The target is a stress-response A/B barrel domain-containing protein from Spirosomataceae: MAFACSPKEESQEVETEATSEANPITEPAEINPFIHHVYFYLNNPESKEDRDKLVEGLNKLAEVETIQAHYIGFPASTDREVIVKDYQVSWMCFFKNLEEEEMYQKDPIHLKFIEDYGHLWSTVKVYDSIGE

The starting binder is a 118-residue nanobody: QVQLVESGGGLVQAGGSLRLSCAASRSIADILYLGWYRQAPGKQRELVADIRKSGETGYADSVKGRFTIARDNAKNTAYLQMNSLKPEDTAVYYCNAIHADYADEKLWGQGTQVTVSS

Predicted starting complex, target first:
């Protein structure tokens, strides 16, 4: 067994080798996870350069310690009337609870992200939810 | 909550100058990002100039050398000095900010009209 703190069999509880680009969450969230989901609307919606810069910033933002899991996504090629597709980047984070999401909001990494990358978007839509 | 109010718009002849103000209801020193945007009728809203908490500034190519963004923390106000105005600068100008205490919320003012006559 390679690691004493968590044997490889623990990672077998979370078998996640199904996708190549967007990794599914490899460990279950804590009971009653807090989900913070942000949809970014860029100032230049058709700019791949600006989108890639935002993703660069989000990869740095992902280093905040209270984030249990994260996912960066883009509008899918789906076509039903109820599907919202007018955003450019989706940022989804899982936290243990509201308190840890609030710590994320005030984390220096998060404030630096806003300062360095805030010029890229015109607005966001934020959906916070709690599981049961 | 932070509220933003723009002022200083108006009618000016080409070649003239205007200074726009964006007054914040809370300390502007806690603003992580402040930007000026403009939107002409039938056009998309575009970024004109911005300033970060660090003091670093940015400008759209169409306004470089003519417009200057600054902030005055003591007055809780940001400014956009617009010189050498052209008819194509005609638009509604909006102030936009992100405050440290509400960092996942980008706040918009109601806008101020700038009209540049030829």
């Amino acid at each position: 067994m390679a690691f004493a703190c968590s044997p490889k069999e623990e990672s077998q509880e979370v078998e996640t080798e199904a996708t190549s680009e967007a990794n599914p969450i490899t460990e279950p969230a804590e009971i009653n996870p807090f989900i913070h989901h942000v949809y970014f609307y860029l100032n230049n919606p058709e700019s791949k350069e600006d989108r890639d810069k935002l993703v660069e910033g989000l990869n740095k933002l992902a280093e905040v310690e209270t984030i249990q899991a994260h996912y960066i996504g883009f509008p899918a090629s789906t076509d039903r009337e109820v599907i919202v597709k007018d955003y450019q980047v989706s940022w989804m984070c899982f936290f243990k609870n509201l308190e840890e999401e609030e710590m994320y909001q005030k984390d220096p990494i998060h404030l630096k992200f806003i300062e360095d990358y805030g010029h890229l978007w015109s607005t966001v839509k934020v959906y916070d939810s709690i599981g049961e | 909550q932070v509220q933003l109010v723009e002022s200083g718009g108006g009618l000016v002849q080409a070649g003239g100058s205007l200074r726009l103000s964006c007054a914040a209801s809370r300390s502007i020193a806690d603003i992580l990002y402040l930007g000026w945007y403009r939107q002409a009728p039938g056009k998309q809203r575009e970024l004109v100039a911005d300033i970060r908490k660090s003091g670093e500034t940015g400008y759209a190519d169409s306004v470089k050398g003519r417009f200057t963004i600054a902030r005055d923390n003591a007055k809780n106000t940001a400014y956009l000095q617009m010189n050498s105005l052209k008819p194509e600068d005609t638009a509604v100008y909006y102030c936009n900010a992100i405050h440290a205490d509400y960092a996942d919320e980008k706040l918009w003012g109601q806008g101020t009209q700038v009209t540049v006559s030829s």

The site is largely helical, taking in target residues Glu101, Gln105, Lys106 and much of the stretch from His110 to His119. Strands contribute His36, Ser122, Val124 and Val126, and loops add Asn43 and Trp121. Numbering runs sequentially along each chain and follows no antibody scheme. All the structures are models, and the effects on binding are computed from them, not measured.

We begin with L32Y in CDR1, where the leucine rests against the target's Leu111 and Ile114. The mutation is predicted to strengthen binding and enters the parent sequence, on which the next mutant is built. Tyr32 has the same partners, so perhaps its broad ring simply covers this hydrophobic patch more fully.

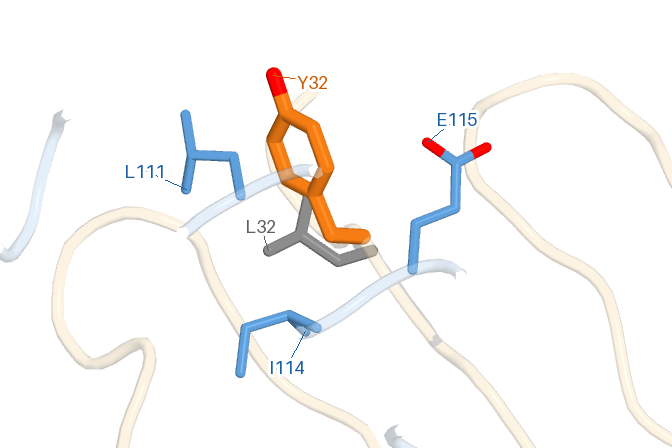
L32Y beside target Leu111, Ile114 and Glu115, with the old side chain in gray, the new one in orange and target residues in blue. The close-ups each come from a single predicted structure, whose polar contacts are dashed; the text goes by what most predictions agree on, which may be fewer bonds.

I98E and K106I both lie in CDR3. Ile98 touches the target's Ile114 and Trp121, while Lys106 lies along target Trp121 and Ser122 and hydrogen-bonds to the backbone of Gly118 and Trp121. Predicted affinity is far lower, and the pair is dropped. The nanobody cannot be placed reliably. Putting a charge against hydrophobic residues could be responsible, as could losing the lysine's hydrogen bonds.

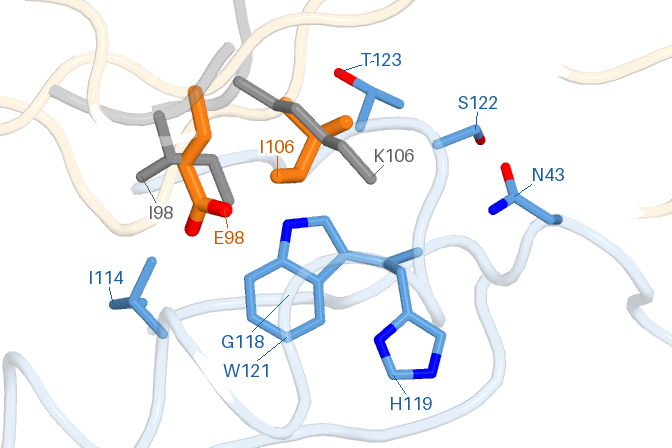
I98E and K106I with target Ile114, Gly118, Trp121 and Ser122.

Y33E replaces a CDR1 ring that lies over the target's Gly118 and His119. This mutant scores far below the parent sequence and has no dependable binding mode. Possibly the long glutamate, besides giving up the ring's contact, carries its charge too near the target's acidic Glu115 and Asp116.

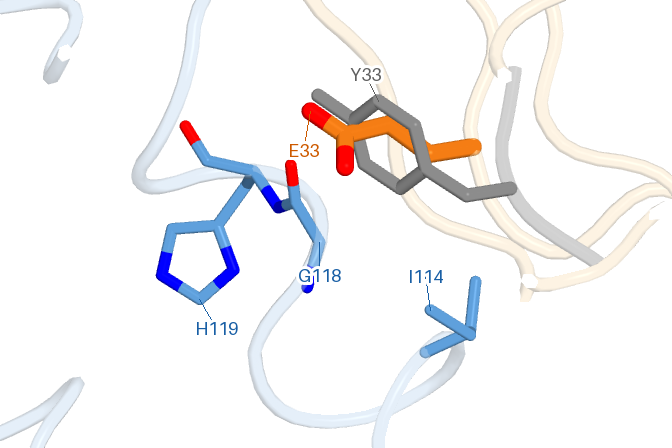
Y33E with target Ile114, Gly118 and His119.

Next come R52N in CDR2 and A103P in CDR3. Arg52 leans on target Glu115, hydrogen-bonding to its backbone and to His119, and Ala103 touches target Ile114. The predicted effect is strongly positive, and both are kept. Asn52 preserves the Glu115 interactions without the bond to His119, while Pro103 meets the target's Gln105 and His110. Proline may stiffen the loop, and asparagine has less flexibility to lose on binding than arginine, but their shares cannot be separated.

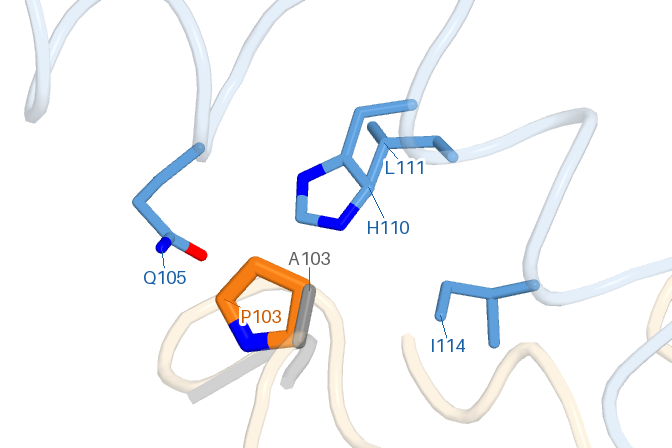
A103P with target Gln105, His110, Leu111 and Ile114.

I98L changes the branching of the side chain facing target Ile114 and Trp121. With it, D104R replaces a CDR3 aspartate that hydrogen-bonds to target Gln105 and sits near the like-charged Glu101. The mutant ranks much lower and is discarded. No convincing complex emerges, although the charge reversal looks attractive on paper. The lost hydrogen bond, arginine's bulk or leucine's shape might each be to blame.

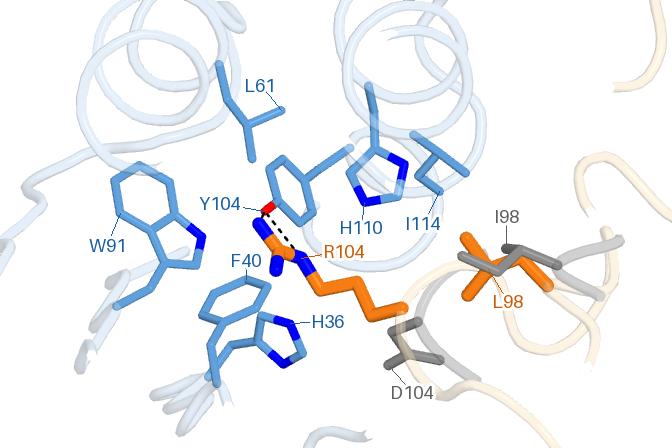
I98L and D104R with target His36, Phe40, His110 and Ile114.

Y33H and I98R alter the ring over target Gly118 and His119 and the hydrophobic contact with target Ile114 and Trp121. Together they are predicted to weaken binding greatly, so the parent sequence stands. The nanobody's position becomes uncertain. I suspect the charge at binder position 98, though the histidine may contribute.

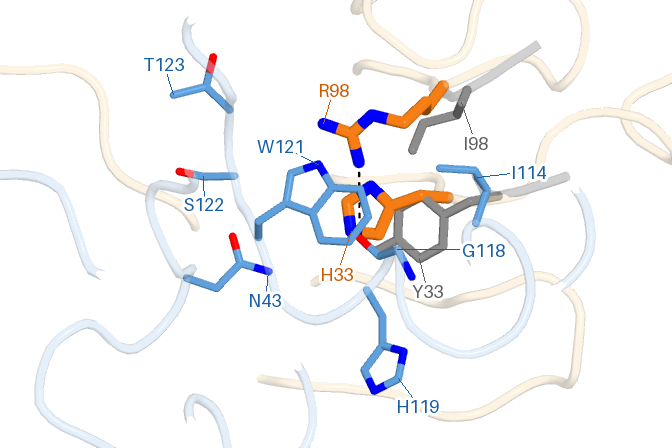
Y33H and I98R with target Ile114, Gly118, His119 and Trp121.

D50S removes a CDR2 aspartate that only grazes target His119, and I98V trims the isoleucine against target Ile114 and Trp121. Predicted affinity is higher, and both mutations carry forward. Ser50 still just brushes His119, and Val98 keeps Ile114 but lets go of Trp121. These contacts do not explain the gain, though shedding a negative charge near an acidic helix may help.

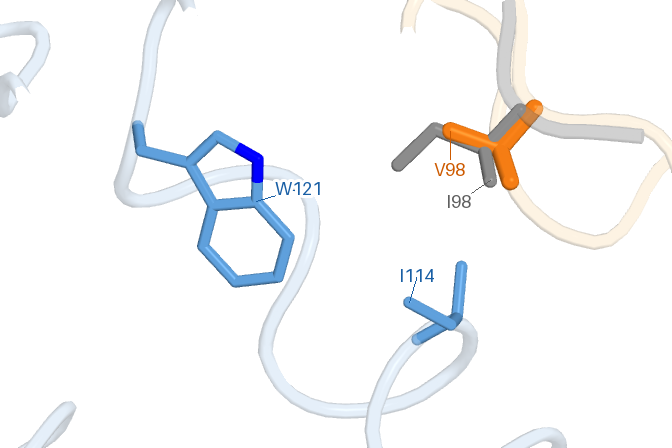
I98V with target Ile114 and Trp121.

Y32F takes the hydroxyl off the ring on target Leu111 and Ile114, while P103V replaces the proline now touching target Gln105, His110 and Leu111. The mutant scores far below the parent sequence and is set aside. Phe32 keeps both partners, but Val103 misses Leu111, and the binder's neighbouring Asp104 no longer nestles against Gln105. That suggests proline holds CDR3 in a useful shape, without excluding a role for the hydroxyl.

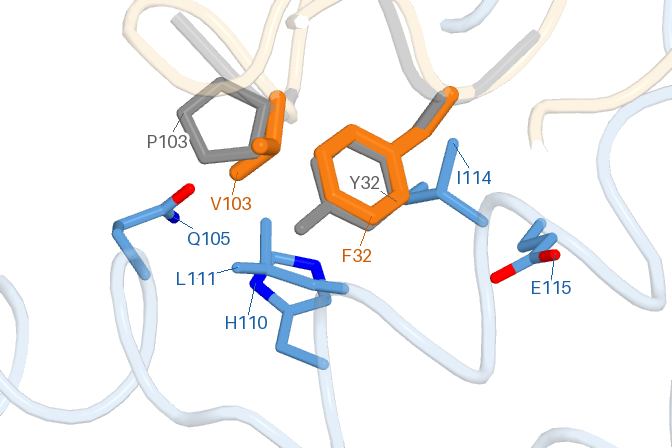
Y32F and P103V with target Gln105, His110, Leu111, Ile114 and Glu115.

Y32V shrinks that same contact with target Leu111 and Ile114, and D104L removes the aspartate bonded to target Gln105. The predicted effect is strongly negative, and neither is retained. Val32 reaches only Ile114, while Leu104 leaves Gln105 for the target's Val38. Thinner coverage of the helix and the loss of a polar anchor are both plausible costs.

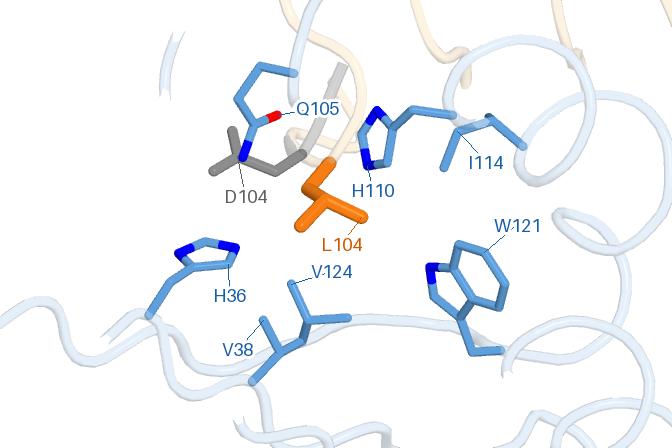
D104L with target His36, Val38, Gln105 and His110.

Y33F modifies the ring over target Gly118 and His119. Its companion, S54N, enlarges a CDR2 serine that holds target Glu115 through backbone and side-chain hydrogen bonds. This mutant ranks far lower, leaving the parent sequence unchanged. There is no trustworthy arrangement to inspect, but asparagine may not fit the serine's close bonding geometry, or the tyrosine's hydroxyl may matter while a ring occupies that spot.

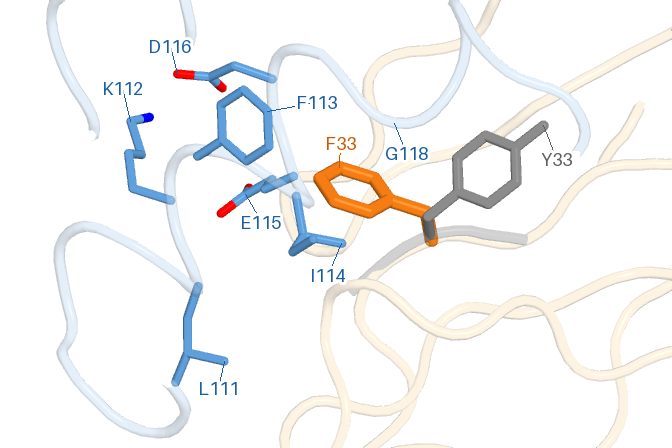
Y33F, laid onto the parent sequence's pose, with target Ile114, Glu115, Asp116 and Gly118.

S50L and S54A change two CDR2 serines, the first at the fringe of target His119 and the second bonded to target Glu115. They are predicted to weaken binding sharply and are not adopted. Again the complex is poorly defined. Alanine cannot make a side-chain hydrogen bond, and leucine may crowd the space beside His119.

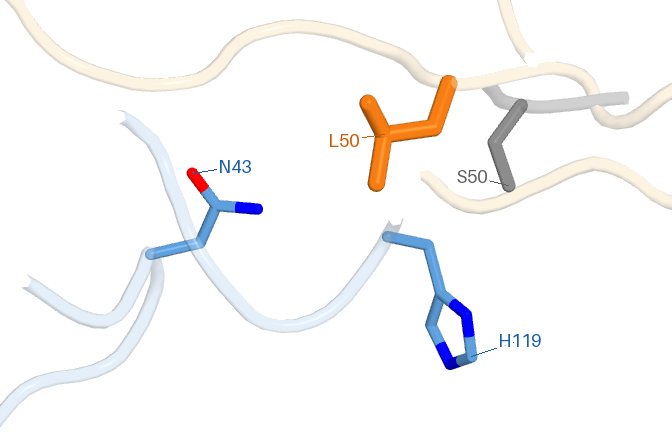
S50L with target Asn43 and His119.

In CDR1, I28M changes a residue with no consistent target contact, and Y33S removes the ring from target Gly118 and His119. The mutant scores above the parent sequence and replaces it. Met28 makes no steady contact either, and Ser33 touches only Gly118. Elsewhere, binder Lys106 gains contact with target Ser122, while binder Pro103 loses target Leu111. A small residue at 33 may let the loops settle differently, although methionine could act indirectly.

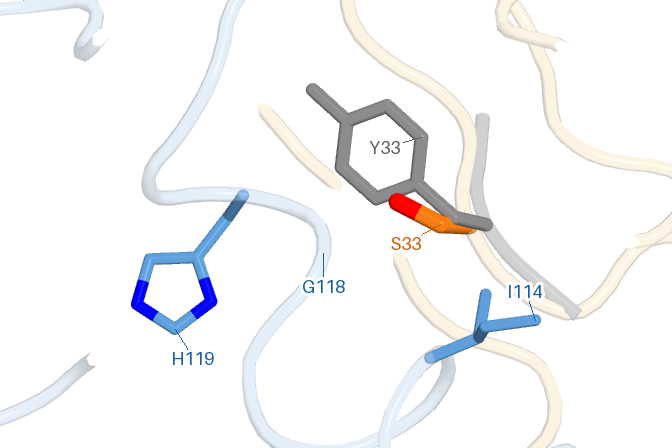
Y33S with target Ile114, Gly118 and His119.

S50T adds a methyl group to the serine skimming target His119, and D104I replaces the hydrogen-bonding partner of target Gln105. Predicted affinity is much lower, so both are dropped. Thr50 now sits against His119, and Ile104 lies among target Phe40, Ile114 and Val124, with a backbone hydrogen bond to Trp121. Meanwhile, the binder's framework Tyr37 loses its own bond to the Trp121 backbone. The new hydrophobic contacts may come at the price of pulling CDR3 out of place.

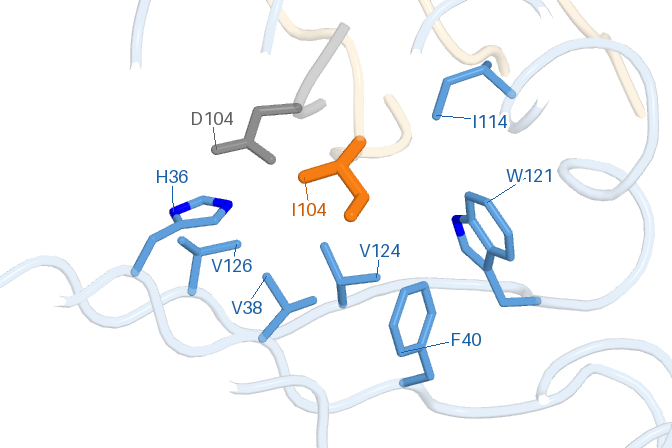
D104I with target Phe40, Ile114, Trp121 and Val124.

S33D puts a carboxylate on the small residue touching target Gly118. The predicted effect is about neutral, and serine stays. Asp33 keeps that contact and adds a hydrogen bond to the backbone of target His119, perhaps just repaying the cost of desolvating its charge. Negative charge alone thus seems not to explain Y33E. Length may matter, as may the different parent sequence.

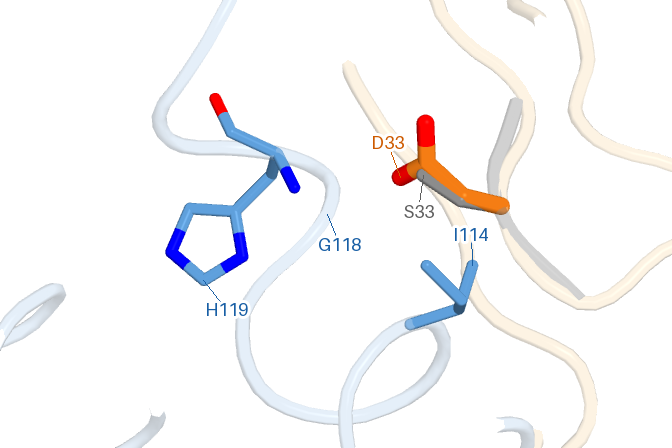
S33D with target Ile114, Gly118 and His119.

S33Y and N52R restore two starting residues, replacing the serine on target Gly118 and the asparagine bonded to the backbone of target Glu115. The mutant ranks far lower and is not kept. Tyr33 regains target His119, and Arg52 holds Glu115 while adding a salt bridge and a backbone hydrogen bond to target Asp116. Binder Leu47 and Pro103 pick up target His119 and Leu111, respectively, but binder Lys53 loses Glu115. The richer contacts do not account for the result; perhaps the two bulky residues strain the fit.

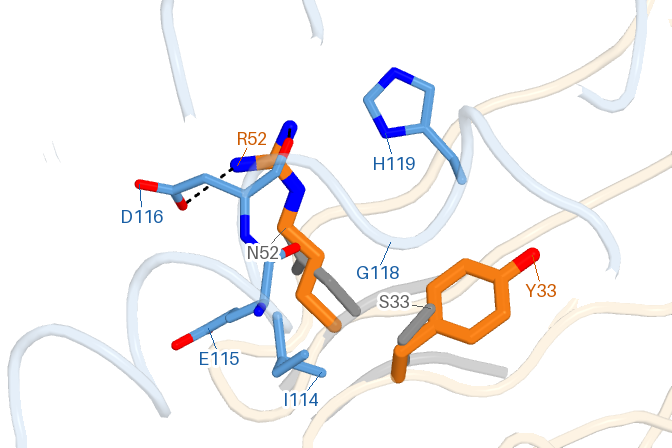
S33Y and N52R with target Glu115, Asp116, Gly118 and His119.

The best design carries I28M, L32Y, Y33S, D50S, R52N, I98V and A103P. It ranks far above the start, and its interface is modelled with confidence.

Its sequence is: QVQLVESGGGLVQAGGSLRLSCAASRSMADIYSLGWYRQAPGKQRELVASINKSGETGYADSVKGRFTIARDNAKNTAYLQMNSLKPEDTAVYYCNAVHADYPDEKLWGQGTQVTVSS

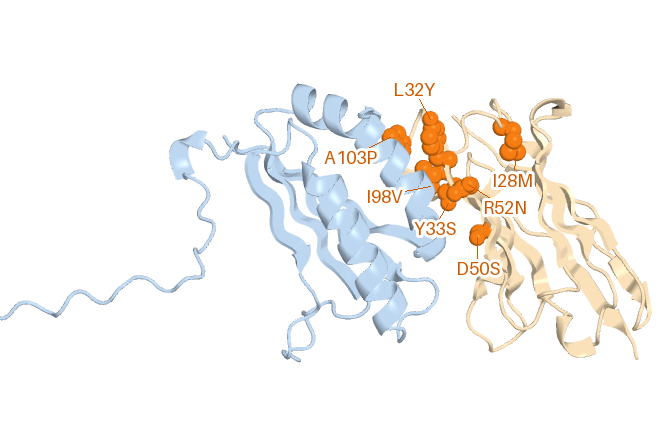
The final complex, with the target in pale blue, the binder in pale orange and side chains that differ from the start as orange spheres.

For this target, the predictions favor covering Leu111 and Ile114 with a tyrosine at binder position 32, the only gain traced to a single mutation, supported by a compact hydrophobic residue at 98. They favor small polar residues at binder positions 33 and 50, with Asn52 and Ser54 hydrogen-bonding to target Glu115. In CDR3 they favor Pro103 against target Gln105 and His110, Asp104 bonded to Gln105 despite the nearby Glu101, and Lys106 reaching the target backbone at Gly118 and Trp121. The framework's Tyr37, Leu47 and Trp108, never varied, complete the interface around target Asn43 and Ser122.

The predictions disfavor glutamate at binder position 33. Less certainly, since these changes came in pairs, they also disfavor charge at 98, hydrophobic residues or arginine at 104, restored bulk at 33 and 52, and replacing Ser54, Pro103 or Lys106. Extra contacts alone do not ensure higher predicted affinity here, and the better-ranked designs cover the helix's hydrophobic patch while keeping the polar anchors around it.